# Side-chain replacements in a minibinder against a Pseudoalteromonas orphan protein

The target was an orphan protein from Pseudoalteromonas.

Target sequence: MKKFLPLLFLFSVPVYAEDVFFTSDKASSQFEFNTRCWAYAQIAEEPESVVDYYKNKARKEKFTEFQEGLNVGYASGFIKSGSMLLEISKTEAAQLVFNSTCKK

Starting binder sequence: EEFELDFFSNGGSAKHVEDFIVFVVQVSLKLGKKPEEIRKLLEKVVEAFKKEGYDTEFAEKLVEKYLKKIQ

In silico complex, binder last:
């Protein structure tokens, strides 16, 4: 009998899963990154110190409120779309994005 | 059933398309979904791109890229 099939299933998951986790929402600038991570952290209900870390970094870049709003809107729409598709809460979706994108 | 791509209202870019596809795959794996279930989810994503008039050819290539990585 083919006892090797169960073993193949065990080896196929860990490597590919880790590779996928390295791919994330890459911003084109440090301002975009910090603004999006600020929004993700807020939606994810991360501790206020974590939220403030990204907020303060984003605001040091001296971009306009319009540009800030575009990135906050992007992050909010990204989480809303993912929440609806995957049928999970916005909080859970944001926690997953934050942990994979903002924490390295 | 009325899934929509809210973040894509400013027009599709390659970065936004890839980021969302990666997010769906990554979260689906964390939720324990099988590759065939993930493919069905990604087909909904591509259909949403097509429905909004965005470039679907690039999205379809990315879907196959990431499905190969998990199979």
């Amino acid at each position: 009998m083919k006892k090797f099939l169960p073993l193949l299933f065990l080896f196929s998951v860990p490597v590919y899963a880790e590779d996928v986790f390295f791919t994330s929402d890459k911003a084109s600038s440090q301002f975009e990154f910090n603004t999006r991570c600020w929004a993700y952290a807020q939606i994810a209900e991360e501790p206020e110190s974590v939220v403030d870390y990204y907020k303060n970094k984003a605001r040091k870049e001296k971009f306009t409120e319009f540009q800030e709003g575009l990135n906050v809107g992007y992050a909010s729409g990204f989480i809303k779309s993912g929440s609806m598709l995957l049928e999970i809460s916005k909080t859970e979706a944001a926690q997953l994005v934050f942990n994979s994108t903002c924490k390295k | 059933e009325e899934f929509e791509l809210d973040f894509f209202s400013n027009g599709g870019s390659a970065k936004h398309v890839e980021d969302f596809i990666v997010f769906v795959v990554q979260v689906s794996l964390k939720l324990g979904k099988k590759p065939e279930e993930i493919r069905k989810l990604l087909e909904k994503v591509v259909e949403a791109f097509k429905k909004e008039g965005y470039d679907t050819e690039f999205a379809e290539k990315l879907v196959e890229k990431y499905l190969k990585k998990i199979q």

All structures and effects described here were computed rather than measured, and real binding may differ.

## Alanine 14 to glutamate

Predicted affinity was maintained after changing alanine 14 to glutamate. Neither side chain made steady target contact from this position in the binder's first helix, and the starting design was retained.

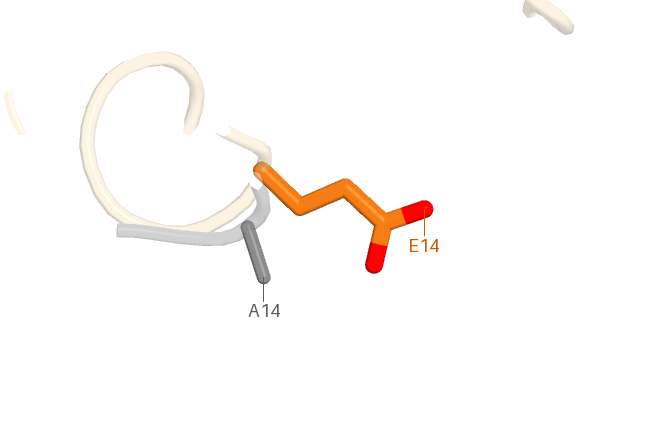
Alanine 14 (gray) to glutamate (orange), with no target residue (otherwise blue) near enough to be drawn. Throughout, dashed lines are the polar contacts of just the one model drawn; the text counts only contacts that most of the models share.

## Valine 22 to alanine

For predicted binding, valine 22 to alanine was neutral and was not kept. In the first helix, valine had only grazed target Val20 and Ser24, and alanine similarly grazed target Thr23, suggesting a peripheral position.

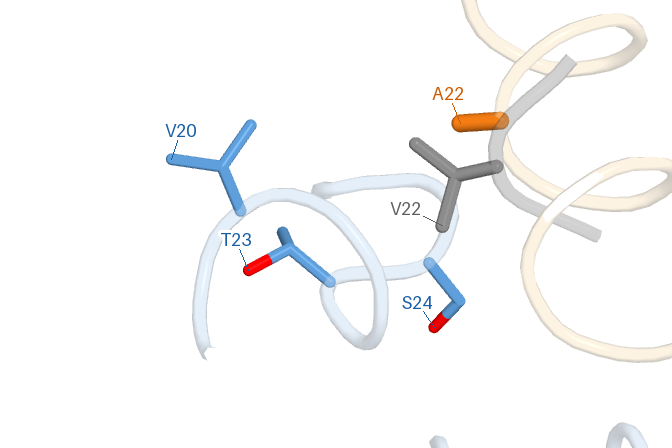
Valine 22 to alanine, with target Val20, Thr23 and Ser24.

## Leucine 41 to lysine

The leucine 41 to lysine candidate probably bound better, according to the prediction, and became the best design so far. In the second helix, lysine preserved leucine's packing against target Leu85 and added a hydrogen bond to that residue's backbone. A long hydrocarbon stem ending in an amine can do both jobs, which may explain the gain.

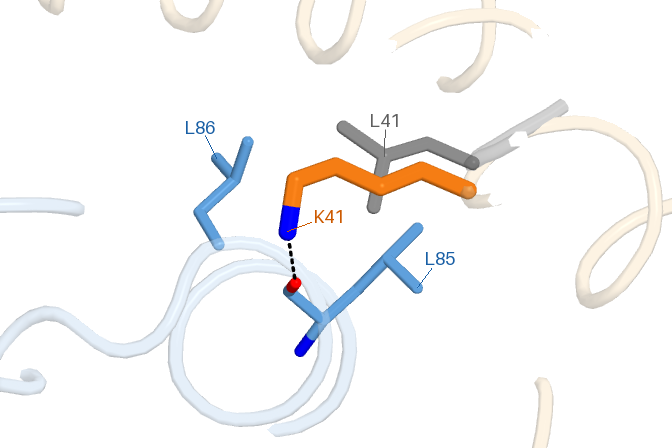
Leucine 41 to lysine, with target Leu85 and Leu86.

## Histidine 16 to aspartate

The histidine 16 to aspartate candidate showed essentially unchanged predicted binding and was set aside. This first-helix residue still lay against target Tyr74, gaining a hydrogen bond to it and a salt bridge with target Arg36. However, the binder shifted and lost contacts with target Phe21, Gly73 and Gly77, possibly offsetting the new bonds.

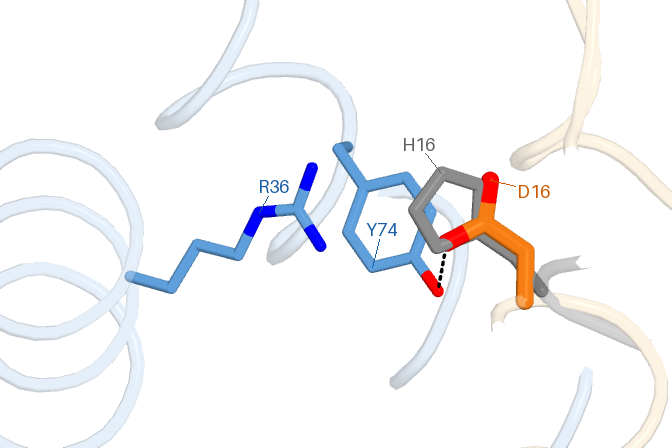
Histidine 16 to aspartate, with target Arg36 and Tyr74.

## Lysine 69 to phenylalanine

With lysine 69 changed to phenylalanine, the modelled binder held the target about as firmly. The third-helix lysine had rested against target Val20, whereas phenylalanine found no steady partner, so that contact appeared dispensable. Lysine was retained.

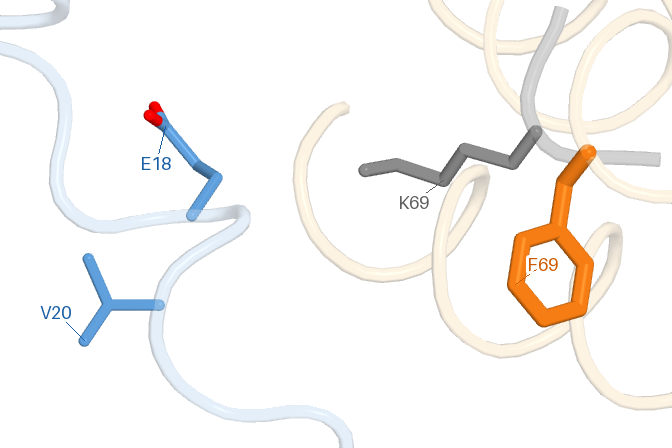
Lysine 69 to phenylalanine, with target Glu18 and Val20.

## Glutamate 1 to aspartate and glutamate 4 to serine

If tested, glutamate 1 to aspartate with glutamate 4 to serine would be expected to match the best design so far. In the binder's N-terminal loop, residue 1 still brushed target Met84, and residue 4 kept its hydrogen bond to target Ser81, which used the binder's backbone. Binder Asp6 lost its salt bridge with target Lys80, while binder Phe7 gained contact with Ser81. Neither replacement was kept.

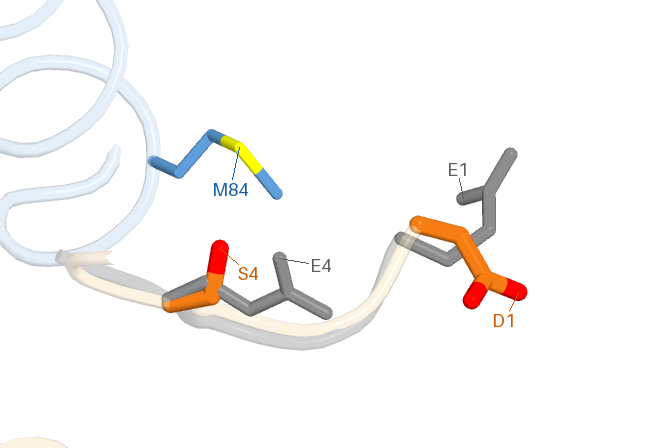
Glutamate 1 to aspartate and glutamate 4 to serine, with target Met84.

## Phenylalanine 23 to threonine and lysine 41 to leucine

Predicted affinity decreased following phenylalanine 23 to threonine and lysine 41 to leucine, and both were dropped. From the first helix, Phe23 had reached target Phe78, Leu86, Ala93, Leu96 and Val97, whereas the small, polar threonine reached only Phe78 and Val97. Restoring leucine removed the hydrogen bond to target Leu85 and undid an earlier gain, so the cost of threonine alone was unclear.

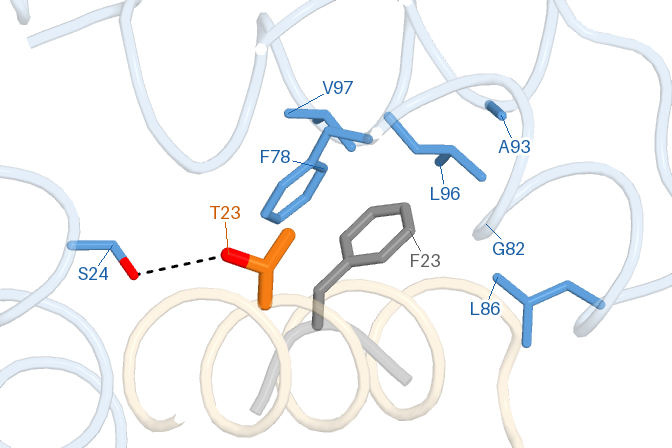
Phenylalanine 23 to threonine, with target residues including Phe78, Leu86, Ala93, Leu96 and Val97.

## Aspartate 19 to glutamate

As far as computed binding went, aspartate 19 to glutamate was neutral and was not adopted. The first-helix aspartate had skimmed target Lys26 and Phe78, while the longer glutamate formed a hydrogen bond with target Tyr74. That bond may merely have replaced bonds to water.

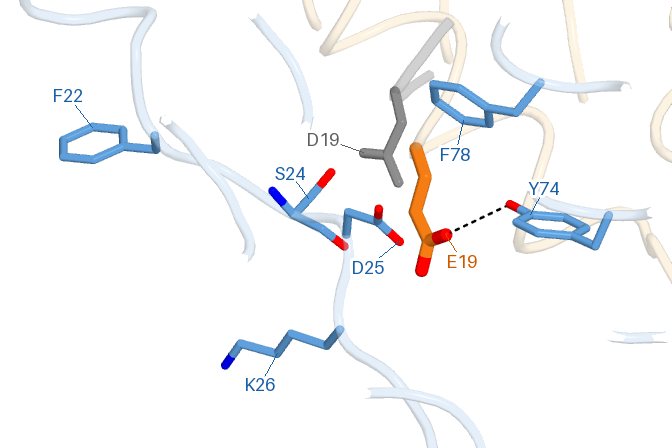
Aspartate 19 to glutamate, with target residues including Lys26, Tyr74 and Phe78.

## Glutamate 1 to serine and phenylalanine 3 to isoleucine

The candidate combining glutamate 1 to serine and phenylalanine 3 to isoleucine probably bound far worse, as modelled, and was discarded. Serine lost a marginal contact with target Met84, and isoleucine touched target Leu85 but, unlike phenylalanine, not Ser81. The binder shifted, and its Asp6 lost a backbone hydrogen bond to Ser81. The aromatic ring may have helped seat the loop, although its effect was not isolated.

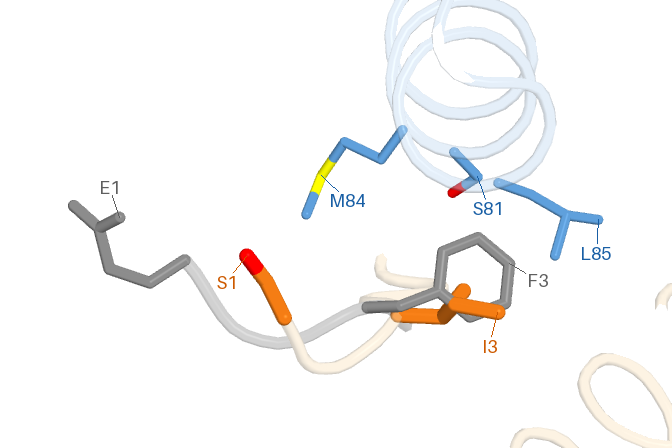
Glutamate 1 to serine and phenylalanine 3 to isoleucine, with target Ser81, Met84 and Leu85.

## Valine 27 to methionine and valine 45 to tyrosine

The candidate with valine 27 to methionine and valine 45 to tyrosine showed much poorer predicted binding and was rejected. Methionine in the first helix kept valine's contacts with target Leu86 and Leu96, while tyrosine in the second pressed against target Leu85, which valine had scarcely reached. The added bulk may have displaced the binder: despite new salt bridges to target Glu87, its loop lost contacts with target Ser81 and Leu85.

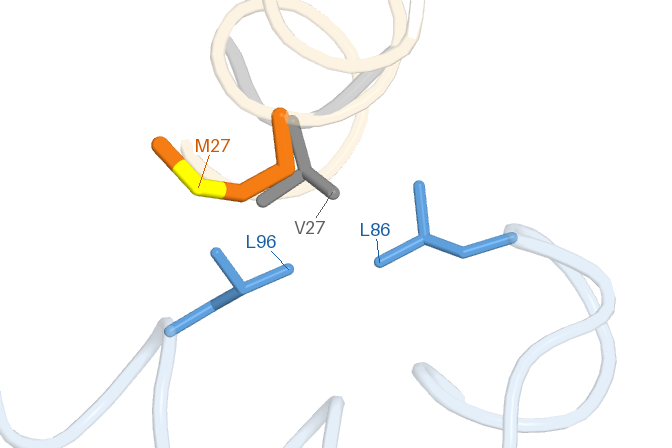
Valine 27 to methionine, with target Leu86 and Leu96.

## Phenylalanine 7 to glutamine and valine 45 to methionine

With phenylalanine 7 to glutamine and valine 45 to methionine, the binder was predicted to hold the target far less firmly. The loop phenylalanine had covered target Tyr74, Gly77 and Phe78, whereas polar glutamine made no lasting contact. Methionine settled against target Leu85, and the binder adopted a different pose. Lost aromatic packing, crowding at position 45 or both could have been responsible, and neither replacement was kept.

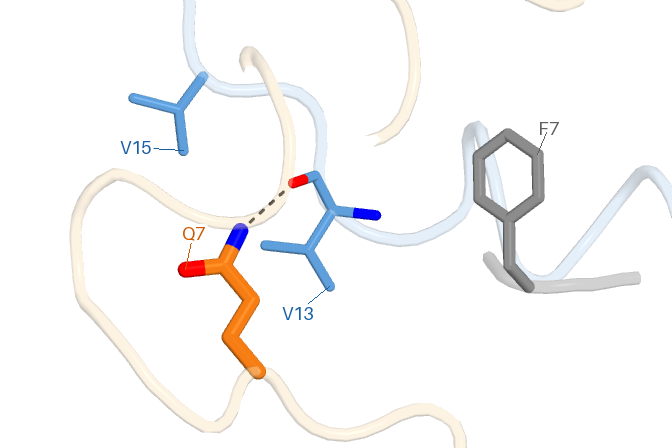
Phenylalanine 7 to glutamine, with target Val13 and Val15.

## Leucine 5 to phenylalanine

If tested, leucine 5 to phenylalanine would be expected to fall behind the best design so far, so leucine stayed. Both loop residues only brushed target Ser81, which left the decline unexplained locally. The pose did shift, and binder Phe23 lost contact with target Ala93.

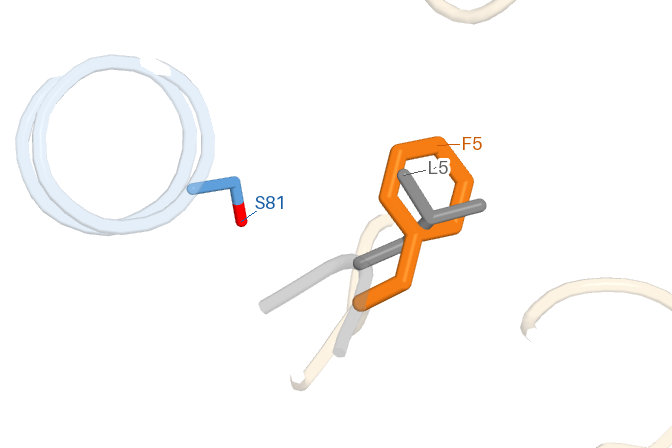
Leucine 5 to phenylalanine, with target Ser81.

## Aspartate 6 to tryptophan and asparagine 10 to phenylalanine

Predicted affinity increased following aspartate 6 to tryptophan and asparagine 10 to phenylalanine, and both loop replacements were carried forward. In a shifted pose, tryptophan gave up the salt bridge with target Lys80 but extended the packing from target Gly77 and Lys80 to Ser81 and Met84, preserving the backbone hydrogen bond to Ser81. Phenylalanine added target Tyr74 to asparagine's contact with Gly73. Glycines leave flat patches on a helix that rings can cover, which plausibly helped, although neither replacement was assessed alone.

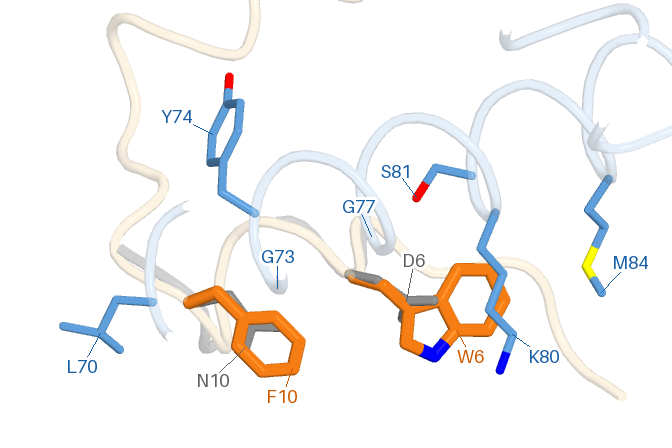
Aspartate 6 to tryptophan and asparagine 10 to phenylalanine, with target residues including Gly73, Tyr74, Gly77, Lys80, Ser81 and Met84.

## Histidine 16 to aspartate and lysine 34 to serine

For predicted binding, histidine 16 to aspartate with lysine 34 to serine was beneficial, and this candidate became the best design so far. Aspartate again added a hydrogen bond to the packing against target Tyr74, while loop residue 34 had no steady target contact in either form. Because aspartate alone had been neutral earlier, the gain could have reflected its new aromatic surroundings, an indirect effect of serine, or both.

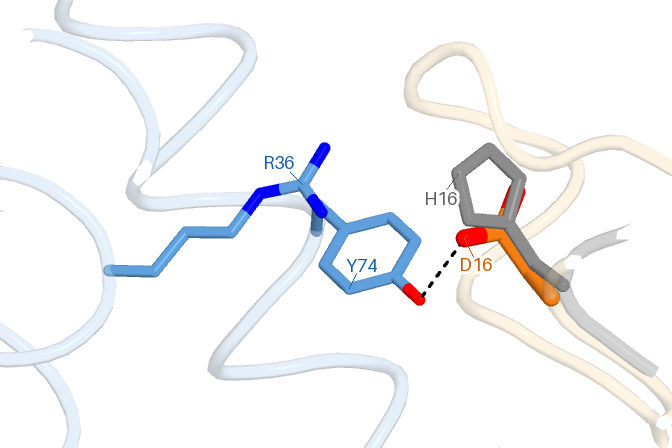
Histidine 16 to aspartate, with target Arg36 and Tyr74.

## Glutamate 4 to serine and glutamine 26 to serine

The candidate with glutamate 4 to serine and glutamine 26 to serine probably bound worse, by prediction, and was dropped. Residue 4 kept its backbone hydrogen bond to target Ser81, and first-helix residue 26 had no stable contact before or after. The cost seemed indirect: the pose shifted, and binder Trp6 moved from target Lys80 and Met84 toward Tyr74 and Phe78.

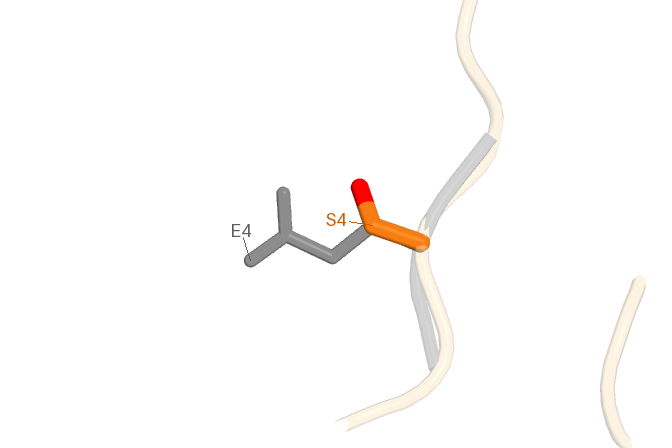
Glutamate 4 to serine, with no target residue close enough to be drawn.

## Lysine 69 to leucine

The lysine 69 to leucine candidate showed about the same computed binding and was not retained. In this design, neither side chain steadily engaged the target from the third helix.

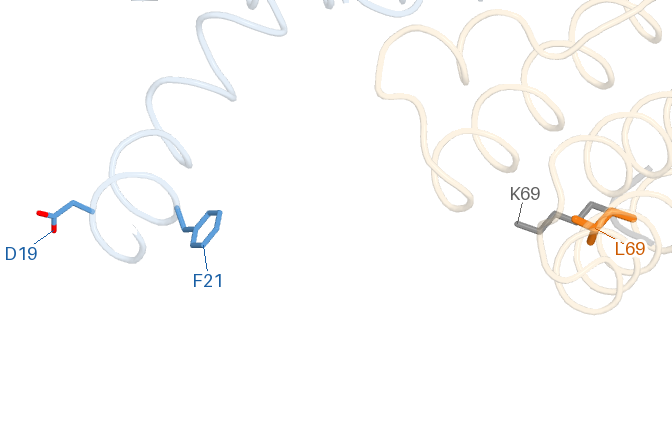
Lysine 69 to leucine, with target Asp19 and Phe21.

## Glutamate 1 to isoleucine and phenylalanine 10 to tryptophan

With glutamate 1 to isoleucine and phenylalanine 10 to tryptophan, the modelled binder held the target much less firmly, and both were rejected. Glu1 had by then acquired a salt bridge with target Lys80 and packing against Met84, whereas isoleucine merely grazed Met84. Tryptophan kept contact with target Gly73 but lost Tyr74, and as the binder shifted, its Trp6 left Lys80 and Met84. The lost charge, the larger ring or both may have unseated the loop.

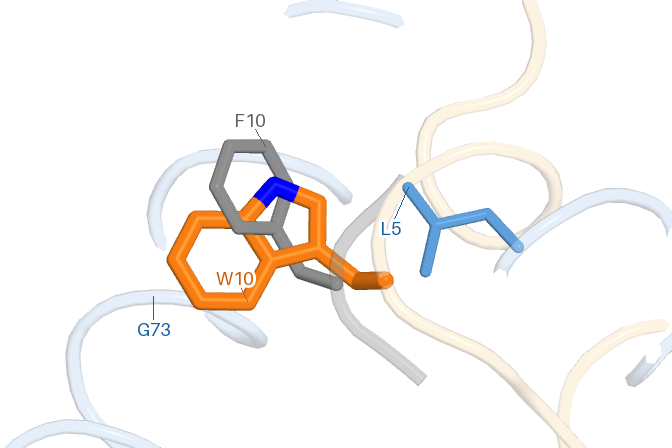
Phenylalanine 10 to tryptophan, with target Leu5 and Gly73.

## The final design and the target's preferences

The best design overall combined leucine 41 to lysine, aspartate 6 to tryptophan, asparagine 10 to phenylalanine, histidine 16 to aspartate and lysine 34 to serine. It was predicted to bind far better than the starting design, with a confidently modelled interface.

Final binder sequence: EEFELWFFSFGGSAKDVEDFIVFVVQVSLKLGKSPEEIRKKLEKVVEAFKKEGYDTEFAEKLVEKYLKKIQ

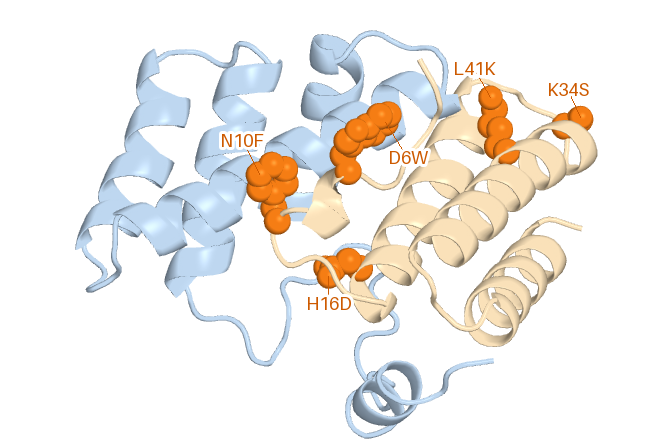
The final complex, with the target pale blue, the binder pale orange and the replaced side chains as orange spheres.

The predictions favored aromatic side chains along the target helix running through Gly73 to Leu85. Binder Phe3, Trp6, Phe7 and Phe10 covered this surface, and the backbone at positions 4 and 6 hydrogen-bonded to target Ser81. In the binder's first helix, aromatic Phe20 and Phe23 and compact Val24 and Val27 covered the hydrophobic patch formed by target Phe78, Leu85, Leu86, Leu96 and Val97. The favored polar residues combined packing with bonding: binder Lys41 at target Leu85, Asp16 at target Tyr74, and Glu1 at target Lys80 and Met84.

The predictions disfavored phenylalanine at binder position 5. On the weaker evidence of paired replacements, they also argued against removing the rings at 3, 7 or 23, enlarging Phe10, Val27 or Val45, removing the charge at 1, and placing serine at both 4 and 26. Replacements at peripheral positions 14, 22 and 69 made little predicted difference, and an extra hydrogen bond did not reliably help.